# Designing a minibinder against an ASCH domain protein

An aspartate stands out at this site, its negative charge set in a short helix among proline, tyrosine and leucine side chains. The helix belongs to the target, an ASCH domain-containing protein from Actinomycetes, and the binder facing it is a 70-residue miniprotein. Nothing here is measured at the bench: both the structures and the effect of each replacement are computed.

Target sequence: MTFDSQKPPQSAVRVMHLRRPYLDLVASGAKTVEVRVTYPNRRDLAPGQLIRFQAEGAHVLTRVTRVSRYASFEEMLDHEDVAAISGVPESREELLTAIRSIYDETKESLGVITLEVHVVTSES

Starting binder sequence: DDDDGGNRSKPMSKYADAMLILFAALDLFKQTIEAIRNGDSDETVRSLTTRFIEFSKRFVEQFIKELKQQ

Computed backbone of the complex, before any changes:
């Protein structure tokens, strides 16, 4: 099973919200991996996708360079760099606790998706 | 697009948000030092320095906001 490659235009921009401090970490380049649960509308995310991370009063445009999918946050942390996800000094256990404070077991059971992103310069 | 980015809406502890912004600023400072080490243009170094200053200002603003939340 592979892609149909009919994914529509890279110019389509998806908006994802982050609290301003995490948006700042993405904007600086310190945080390069975002973790979400796999809601149905995220199943078609693929490398090349433009994502505008949004907070009150700020945004940063990024491009997805990698999409990875896992069954649980523990499996995800076996394969991802904690520093890339958190953008700050943080242990695996601290990060796992923080993520599980956001998502309960029911949401974790939907599956875990990670998006590696790079900041892109907007045209103006 | 559905979004749950507000799920990290509460700070893990007092001053945690200010610390996150400080780390973002420090990352820009590291990039500035690396640019200098690599012999990058004055314009590049100034751009990185300007961004470092902007993020440092945002850190101070966030820290002052958190001090007032007694």
């Amino acid at each position: 099973m592979t892609f149909d490659s009919q994914k529509p235009p890279q110019s389509a921009v998806r908006v994802m919200h982050l609290r301003r401090p995490y948006l700042d970490l993405v904007a600086s380049g310190a945080k390069t991996v975002e973790v979400r649960v796999t809601y149905p509308n995220r199943r078609d995310l693929a490398p090349g996708q433009l994502i505008r991370f949004q907070a009150e009063g700020a945004h940063v445009l990024t491009r997805v360079t990698r999409v990875s999918r896992y069954a649980s946050f523990e499996e995800m942390l076996d394969h991802e760099d904690v520093a890339a996800i958190s953008g700050v000094p943080e242990s695996r256990e601290e990060l796992l606790t923080a993520i599980r404070s956001i998502y309960d077991e029911t949401k974790e059971s939907l599956g875990v998706i990670t998006l590696e992103v790079h900041v892109v310069t907007s045209e103006s | 697009d559905d979004d749950d980015g507000g799920n990290r809406s509460k700070p893990m502890s007092k001053y945690a948000d200010a610390m996150l912004i400080l780390f973002a600023a420090l990352d820009l400072f590291k990039q500035t030092i690396e640019a200098i080490r690599n012999g990058d243009s004055d314009e590049t170094v100034r751009s990185l320095t300007t961004r470092f200053i902007e993020f440092s200002k945002r850190f101070v603003e966030q820290f002052i906001k958190e001090l007032k939340q007694q």

In the starting model, the binder's first helix lies across target Pro21, Tyr22, Asp24 and Leu25 and reaches the target loop carrying Val88 and Pro89. Its second helix meets target Arg20, Asp24, Ala27 and Ser28. The acidic tip of its long N-terminal loop extends toward target Arg36 and Arg42. Each step makes one binder replacement in the best design so far and is judged against that design.

Step 1. Ile21Leu, in the first helix, leaves predicted binding about the same. Either side chain rests on target Pro21, and although some contacts are exchanged elsewhere, moving the branch point offers no evident advantage. The starting design stays.

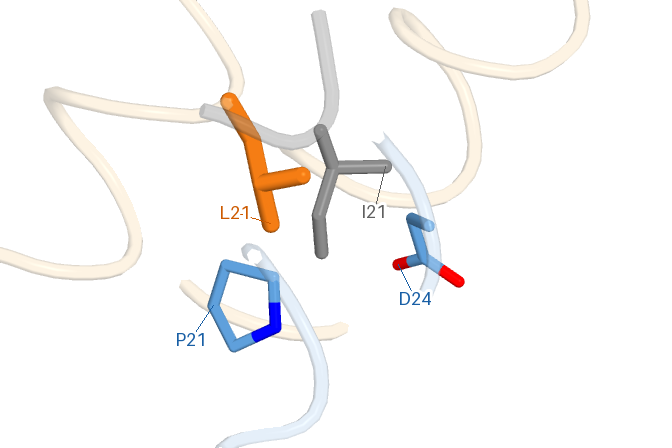
Binder Ile21Leu beside target Pro21 and Asp24, with the old side chain gray, the new one orange and target residues blue. Throughout, dashed lines are the polar contacts of just the one model drawn; the text counts only contacts that most of the models share.

Step 2. Asp27Leu, further along that helix, is predicted to bind worse and is dropped. The aspartate lies against target Ala30, whereas the leucine variant cannot be placed reliably. Added hydrophobicity alone is apparently not enough here.

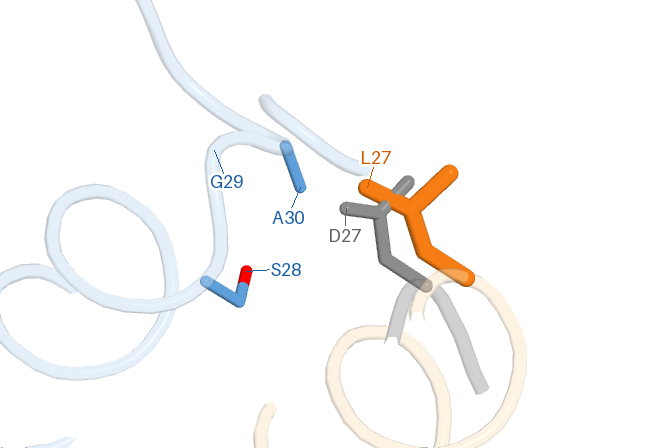
Binder Asp27Leu with target Ser28, Gly29 and Ala30.

Step 3. Arg8Gln, in the N-terminal loop, is expected to reduce affinity, so arginine stays. It only grazes target Arg19, yet the glutamine variant has no dependable binding mode. Losing the positive charge may matter, though that faint contact does not explain why.

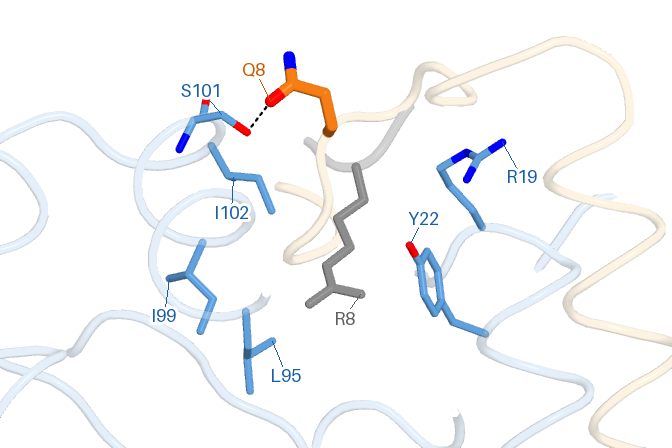
Binder Arg8Gln with target residues including Arg19, Tyr22 and Ile102.

Step 4. Arg58Trp, in the second helix, is computed to be strongly unfavorable and is discarded. The arginine forms a salt bridge with target Asp24, despite lying near the like charge of target Arg20. Tryptophan cannot supply that ion pair, which probably contributes to the variant's uncertain placement.

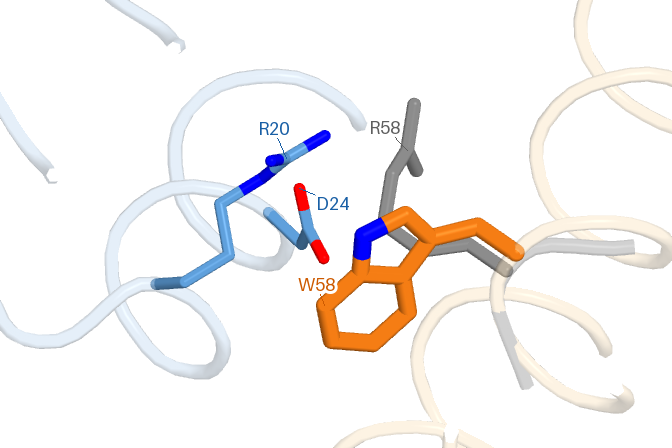
Binder Arg58Trp laid onto the earlier design's pose, with target Arg20 and Asp24.

Step 5. Ile21Gly, in the first helix, is predicted to bind better and becomes the best design so far. Glycine gives up the isoleucine's contact with target Pro21. Meanwhile, binder Arg8 gains a salt bridge to target Glu90 and packing against target Ala98, while binder Ser9 loses its backbone hydrogen bond to target Arg19. Glycine usually costs helix stability, so the benefit may be indirect, with the smaller residue letting the loop settle differently.

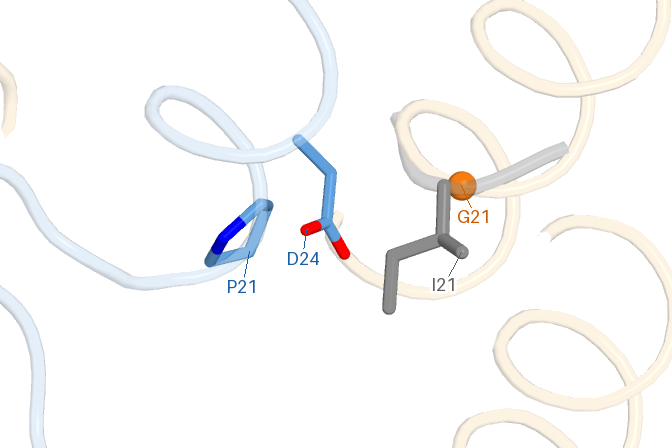
Binder Ile21Gly with target Pro21 and Asp24.

Step 6. Tyr15Phe, just before the first helix, is expected to give a weaker binder and is not kept. Neither ring holds a steady contact with the target in these models. Binder Asn7 changes partners and binder Gly5 loses a backbone hydrogen bond to target Arg36, but nothing at the replaced position explains the result.

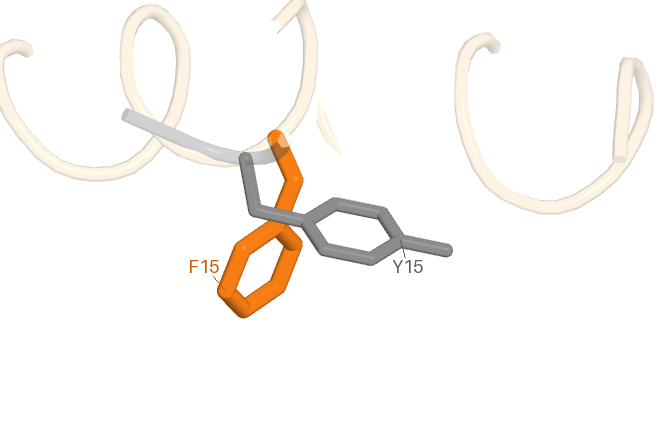
Binder Tyr15Phe, with no target residue close enough to be drawn.

Step 7. Arg8Lys, in the loop, is expected to enhance affinity and is carried forward. By now the arginine hydrogen-bonds to target Tyr22, pairs with target Glu90 and touches target Ala98, while lysine merely brushes target His17 and Arg19. Binder Lys14, however, gains a salt bridge to target Glu94, and binder Asp2 meets target Met16. Taken with the glutamine result, this suggests that a positive charge suits the position and that the gain comes from a rearranged loop.

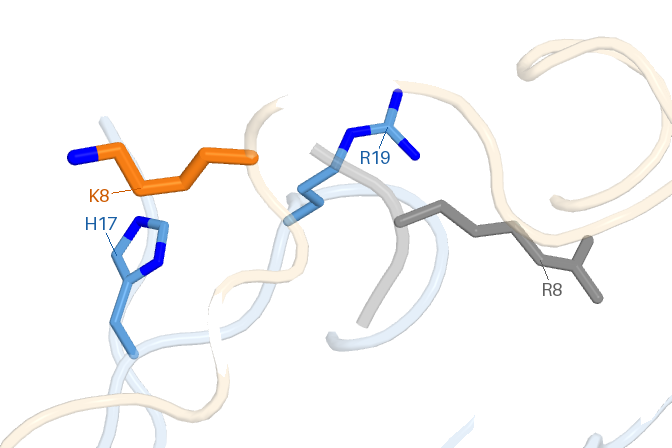
Binder Arg8Lys with target His17 and Arg19, the old binder laid onto the new pose.

Step 8. Arg58Gln, in the second helix, is predicted to bind far worse, and arginine is retained. The salt bridge to target Asp24 gives way to glancing contact with that residue and target Arg20. Binder Lys14 also loses target Glu94. A shorter, neutral polar group seems a poor substitute for the charge.

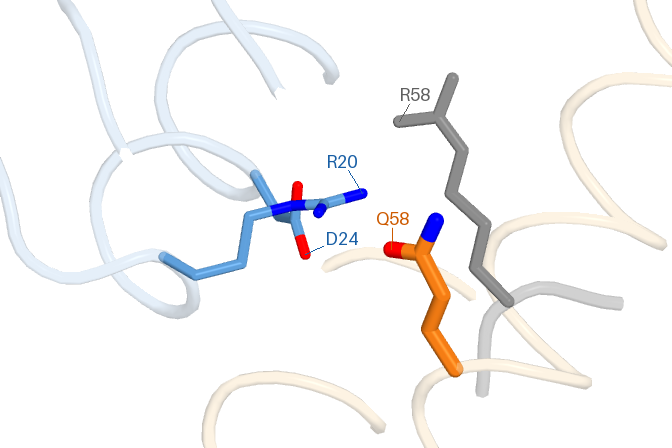
Binder Arg58Gln with target Arg20 and Asp24.

Step 9. Met12Gln, in the loop, is expected to reduce affinity sharply and is rejected. Methionine nestles against target Tyr22, Ala98 and Ile102, whereas glutamine hardly reaches even the alanine. The two side chains are similar in length, so the likely problem is a polar amide facing a largely nonpolar patch.

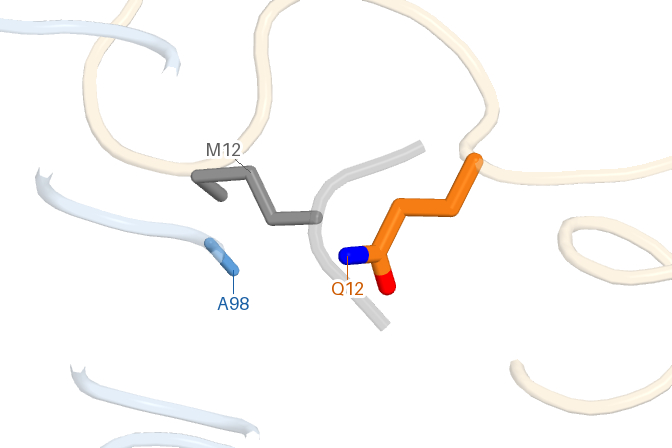
Binder Met12Gln with target Ala98, the old binder laid onto the new pose.

Step 10. Tyr15Phe, now in the design carrying Lys8, is computed to be highly unfavorable, and tyrosine stays. In this background the tyrosine lies against target Val88 and Pro89 and hydrogen-bonds to the proline's backbone. The phenylalanine variant finds no convincing position on the target, suggesting that the hydroxyl helps anchor the loop.

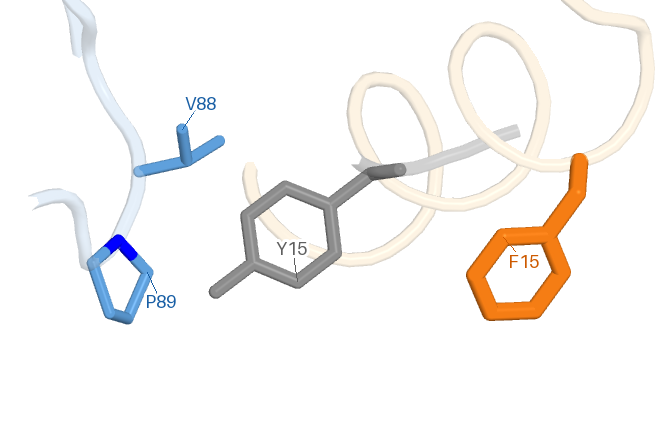
Binder Tyr15Phe laid onto the earlier design's pose, with target Val88 and Pro89.

Step 11. With Asp4Gln, near the N-terminus, the design is predicted to bind worse, so the replacement is set aside. The aspartate sits at the fringe of target Arg36 and Arg42. Glutamine instead skims target Ile102, and the binder shifts, separating its Lys14 from target Glu94. Even loose attraction to the arginines may help position the tail.

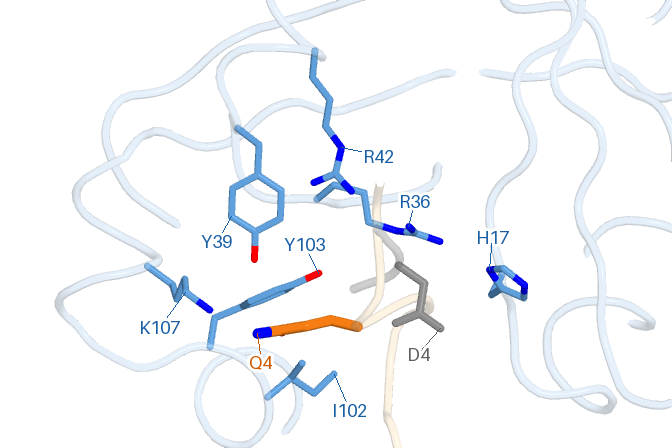
Binder Asp4Gln with target residues including Arg36, Arg42 and Ile102.

Step 12. Asp27Pro, in the first helix, is expected to make a much weaker binder and is dropped. The aspartate touches target Ala30 and hydrogen-bonds to its backbone, while the proline variant gives no trustworthy complex. Proline lacks the amide hydrogen that a helix relies on, so local distortion is a plausible cause.

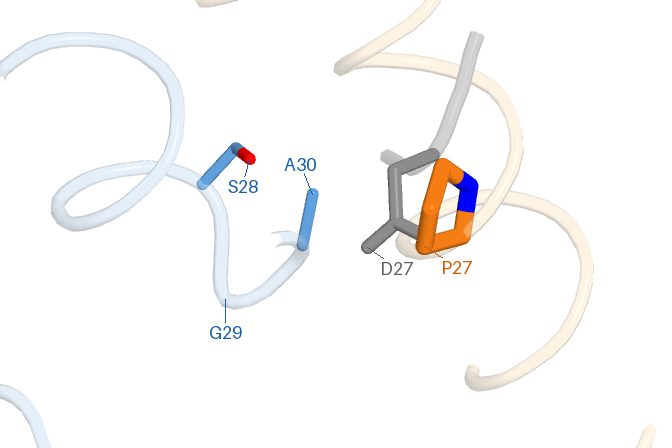
Binder Asp27Pro with target Ser28, Gly29 and Ala30.

Step 13. Arg58Met, in the second helix, is predicted to bind far worse and is not adopted. Methionine is long and flexible but cannot form the salt bridge with target Asp24, and the binder's placement becomes uncertain. Aromatic, polar and aliphatic substitutes all point to the importance of the charge.

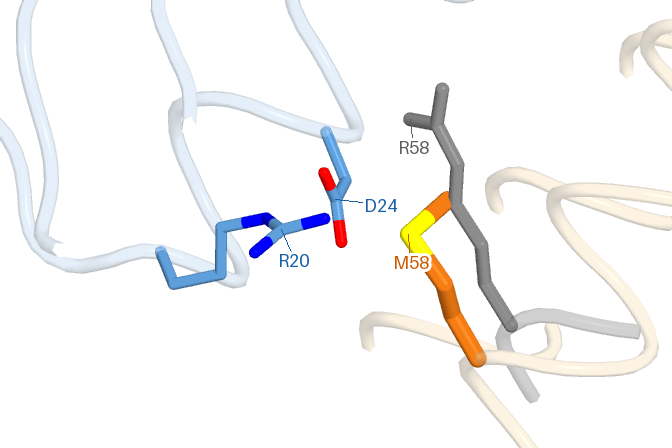
Binder Arg58Met with target Arg20 and Asp24.

Step 14. Phe55Arg, one turn earlier in that helix, is computed to be very unfavorable, so phenylalanine remains. Its ring covers target Asp24, Ala27 and Ser28, and with arginine no reliable arrangement emerges. Despite the nearby acid, this spot seems to prefer a flat, nonpolar partner.

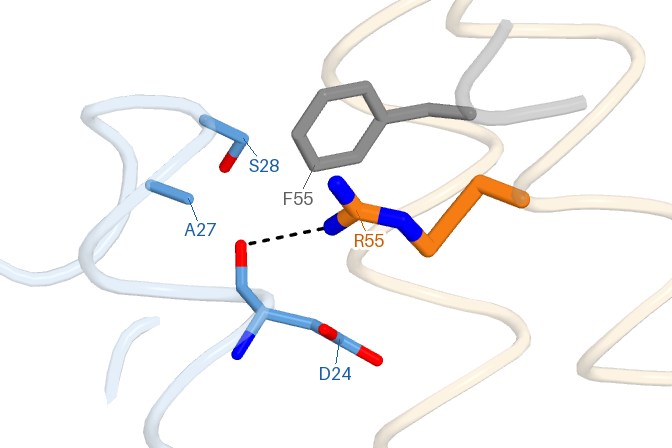
Binder Phe55Arg with target Asp24, Ala27 and Ser28.

Step 15. Asp3Glu, in the tail, is computed to be roughly neutral, and the best design so far is unchanged. Aspartate lightly touches target Arg36 and Arg42, while the longer glutamate leans on target Tyr39. With the charge preserved, the tail appears to tolerate either length.

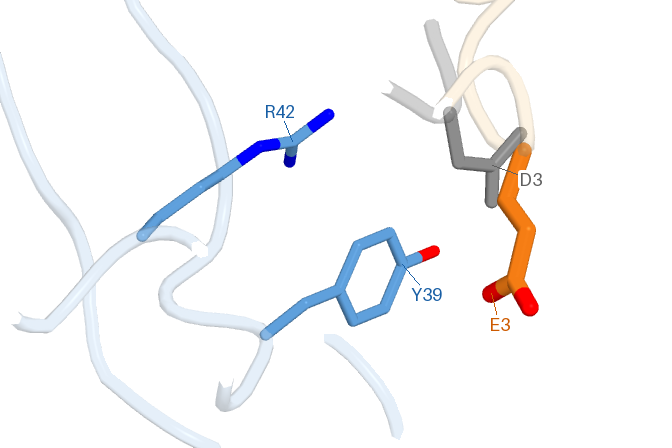
Binder Asp3Glu with target Tyr39 and Arg42.

Step 16. Asp4Thr, next door, is expected to reduce affinity and is discarded. Threonine trades the aspartate's loose contacts for marginal ones with target His17, Leu18, Glu34 and Arg36. Binder Asp3 gains a salt bridge to target Arg42 as binder Asp2 loses one. As with glutamine, removing the negative charge is the likely cost.

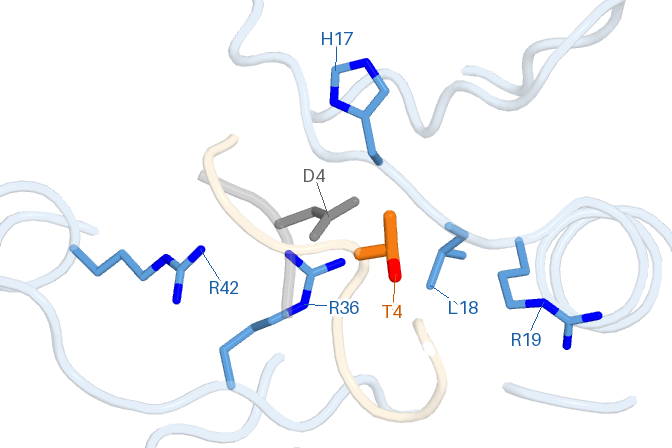
Binder Asp4Thr with target residues including His17, Leu18, Arg36 and Arg42.

Step 17. Ala24Ser, in the first helix, is predicted to bind much worse and is not kept. Alanine fits against target Asp24 and Leu25. Serine still touches the aspartate, but replaces packing on the leucine with a hydrogen bond to its backbone. That bond may not repay the cost of stripping water from a hydroxyl in a snug contact.

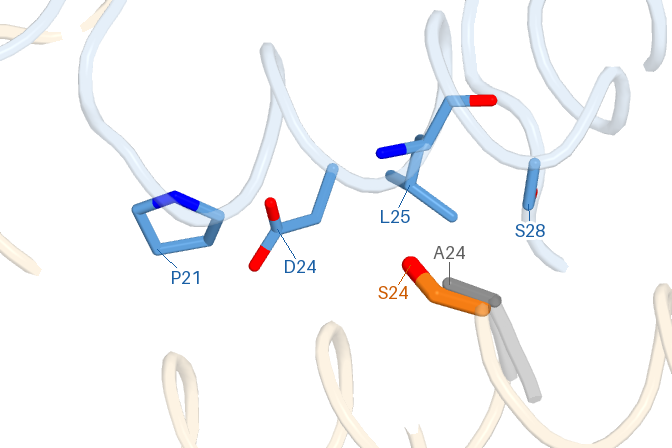
Binder Ala24Ser with target Pro21, Asp24, Leu25 and Ser28.

Step 18. Asp27Tyr, in the first helix, is computed to be favorable and becomes the best design so far. Where aspartate engages only target Ala30, tyrosine spreads across target Ser28, Gly29 and Ala30. The aspartate's hydrogen bond is lost, as is the one from binder Gln31 to the backbone of target Ser28. A broad ring may cover these small residues well enough to compensate, in a way that leucine, tried in the starting design, apparently does not.

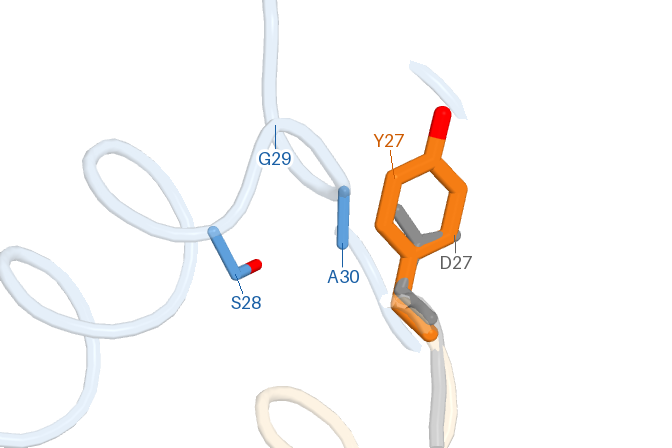
Binder Asp27Tyr with target Ser28, Gly29 and Ala30.

Step 19. Tyr15Phe, now in the design carrying Tyr27, is expected to give a far weaker binder and is rejected. Tyrosine again rests on target Val88 and Pro89 and bonds to the latter's backbone, whereas phenylalanine keeps no lasting contact. The hydroxyl seems to hold the whole ring in place.

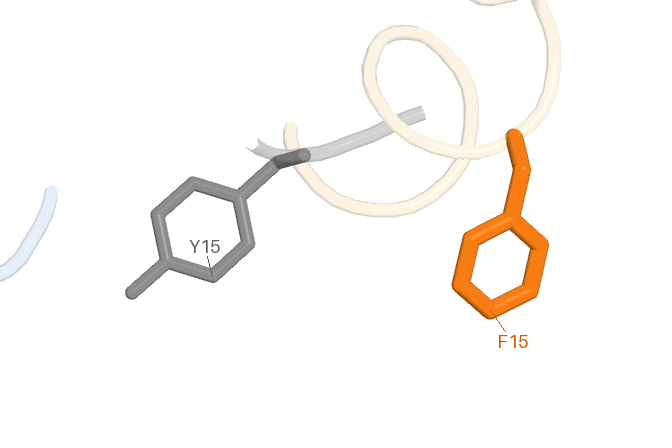
Binder Tyr15Phe, the old binder laid onto the new pose, with no target residue close enough to be drawn.

The best design overall comes from step 18 and carries Arg8Lys, Ile21Gly and Asp27Tyr. It is predicted to bind far better than the starting design, and its interface is modelled with confidence.

Final binder sequence: DDDDGGNKSKPMSKYADAMLGLFAALYLFKQTIEAIRNGDSDETVRSLTTRFIEFSKRFVEQFIKELKQQ

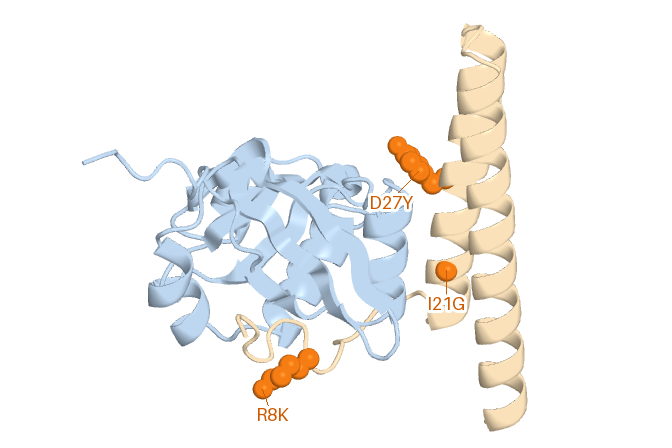
The whole final complex, with the target pale blue, the binder pale orange and the side chains that differ from the start as orange spheres.

Against the target's short helix, the predictions favor close packing backed by an ion pair. Binder Arg58 supplies the charge for target Asp24, binder Phe55 an aromatic face, and binder Ala24 a small nonpolar contact. Binder Tyr27 extends the cover toward target Ala30, while glycine is preferred to isoleucine or leucine at binder position 21. Binder Asp17, Leu20 and Phe23 also sit in the modelled interface, though no replacement tests them.

In the binder's loop, the predictions favor Tyr15 with its hydroxyl for the backbone of target Pro89, a nonpolar Met12, lysine at position 8, and an acidic tail, notably Asp4, near the target's arginines. They argue against neutralizing binder positions 4, 8 or 58, putting polar or charged groups at 12, 24 or 55, removing the hydroxyl at 15, and placing leucine or proline at 27.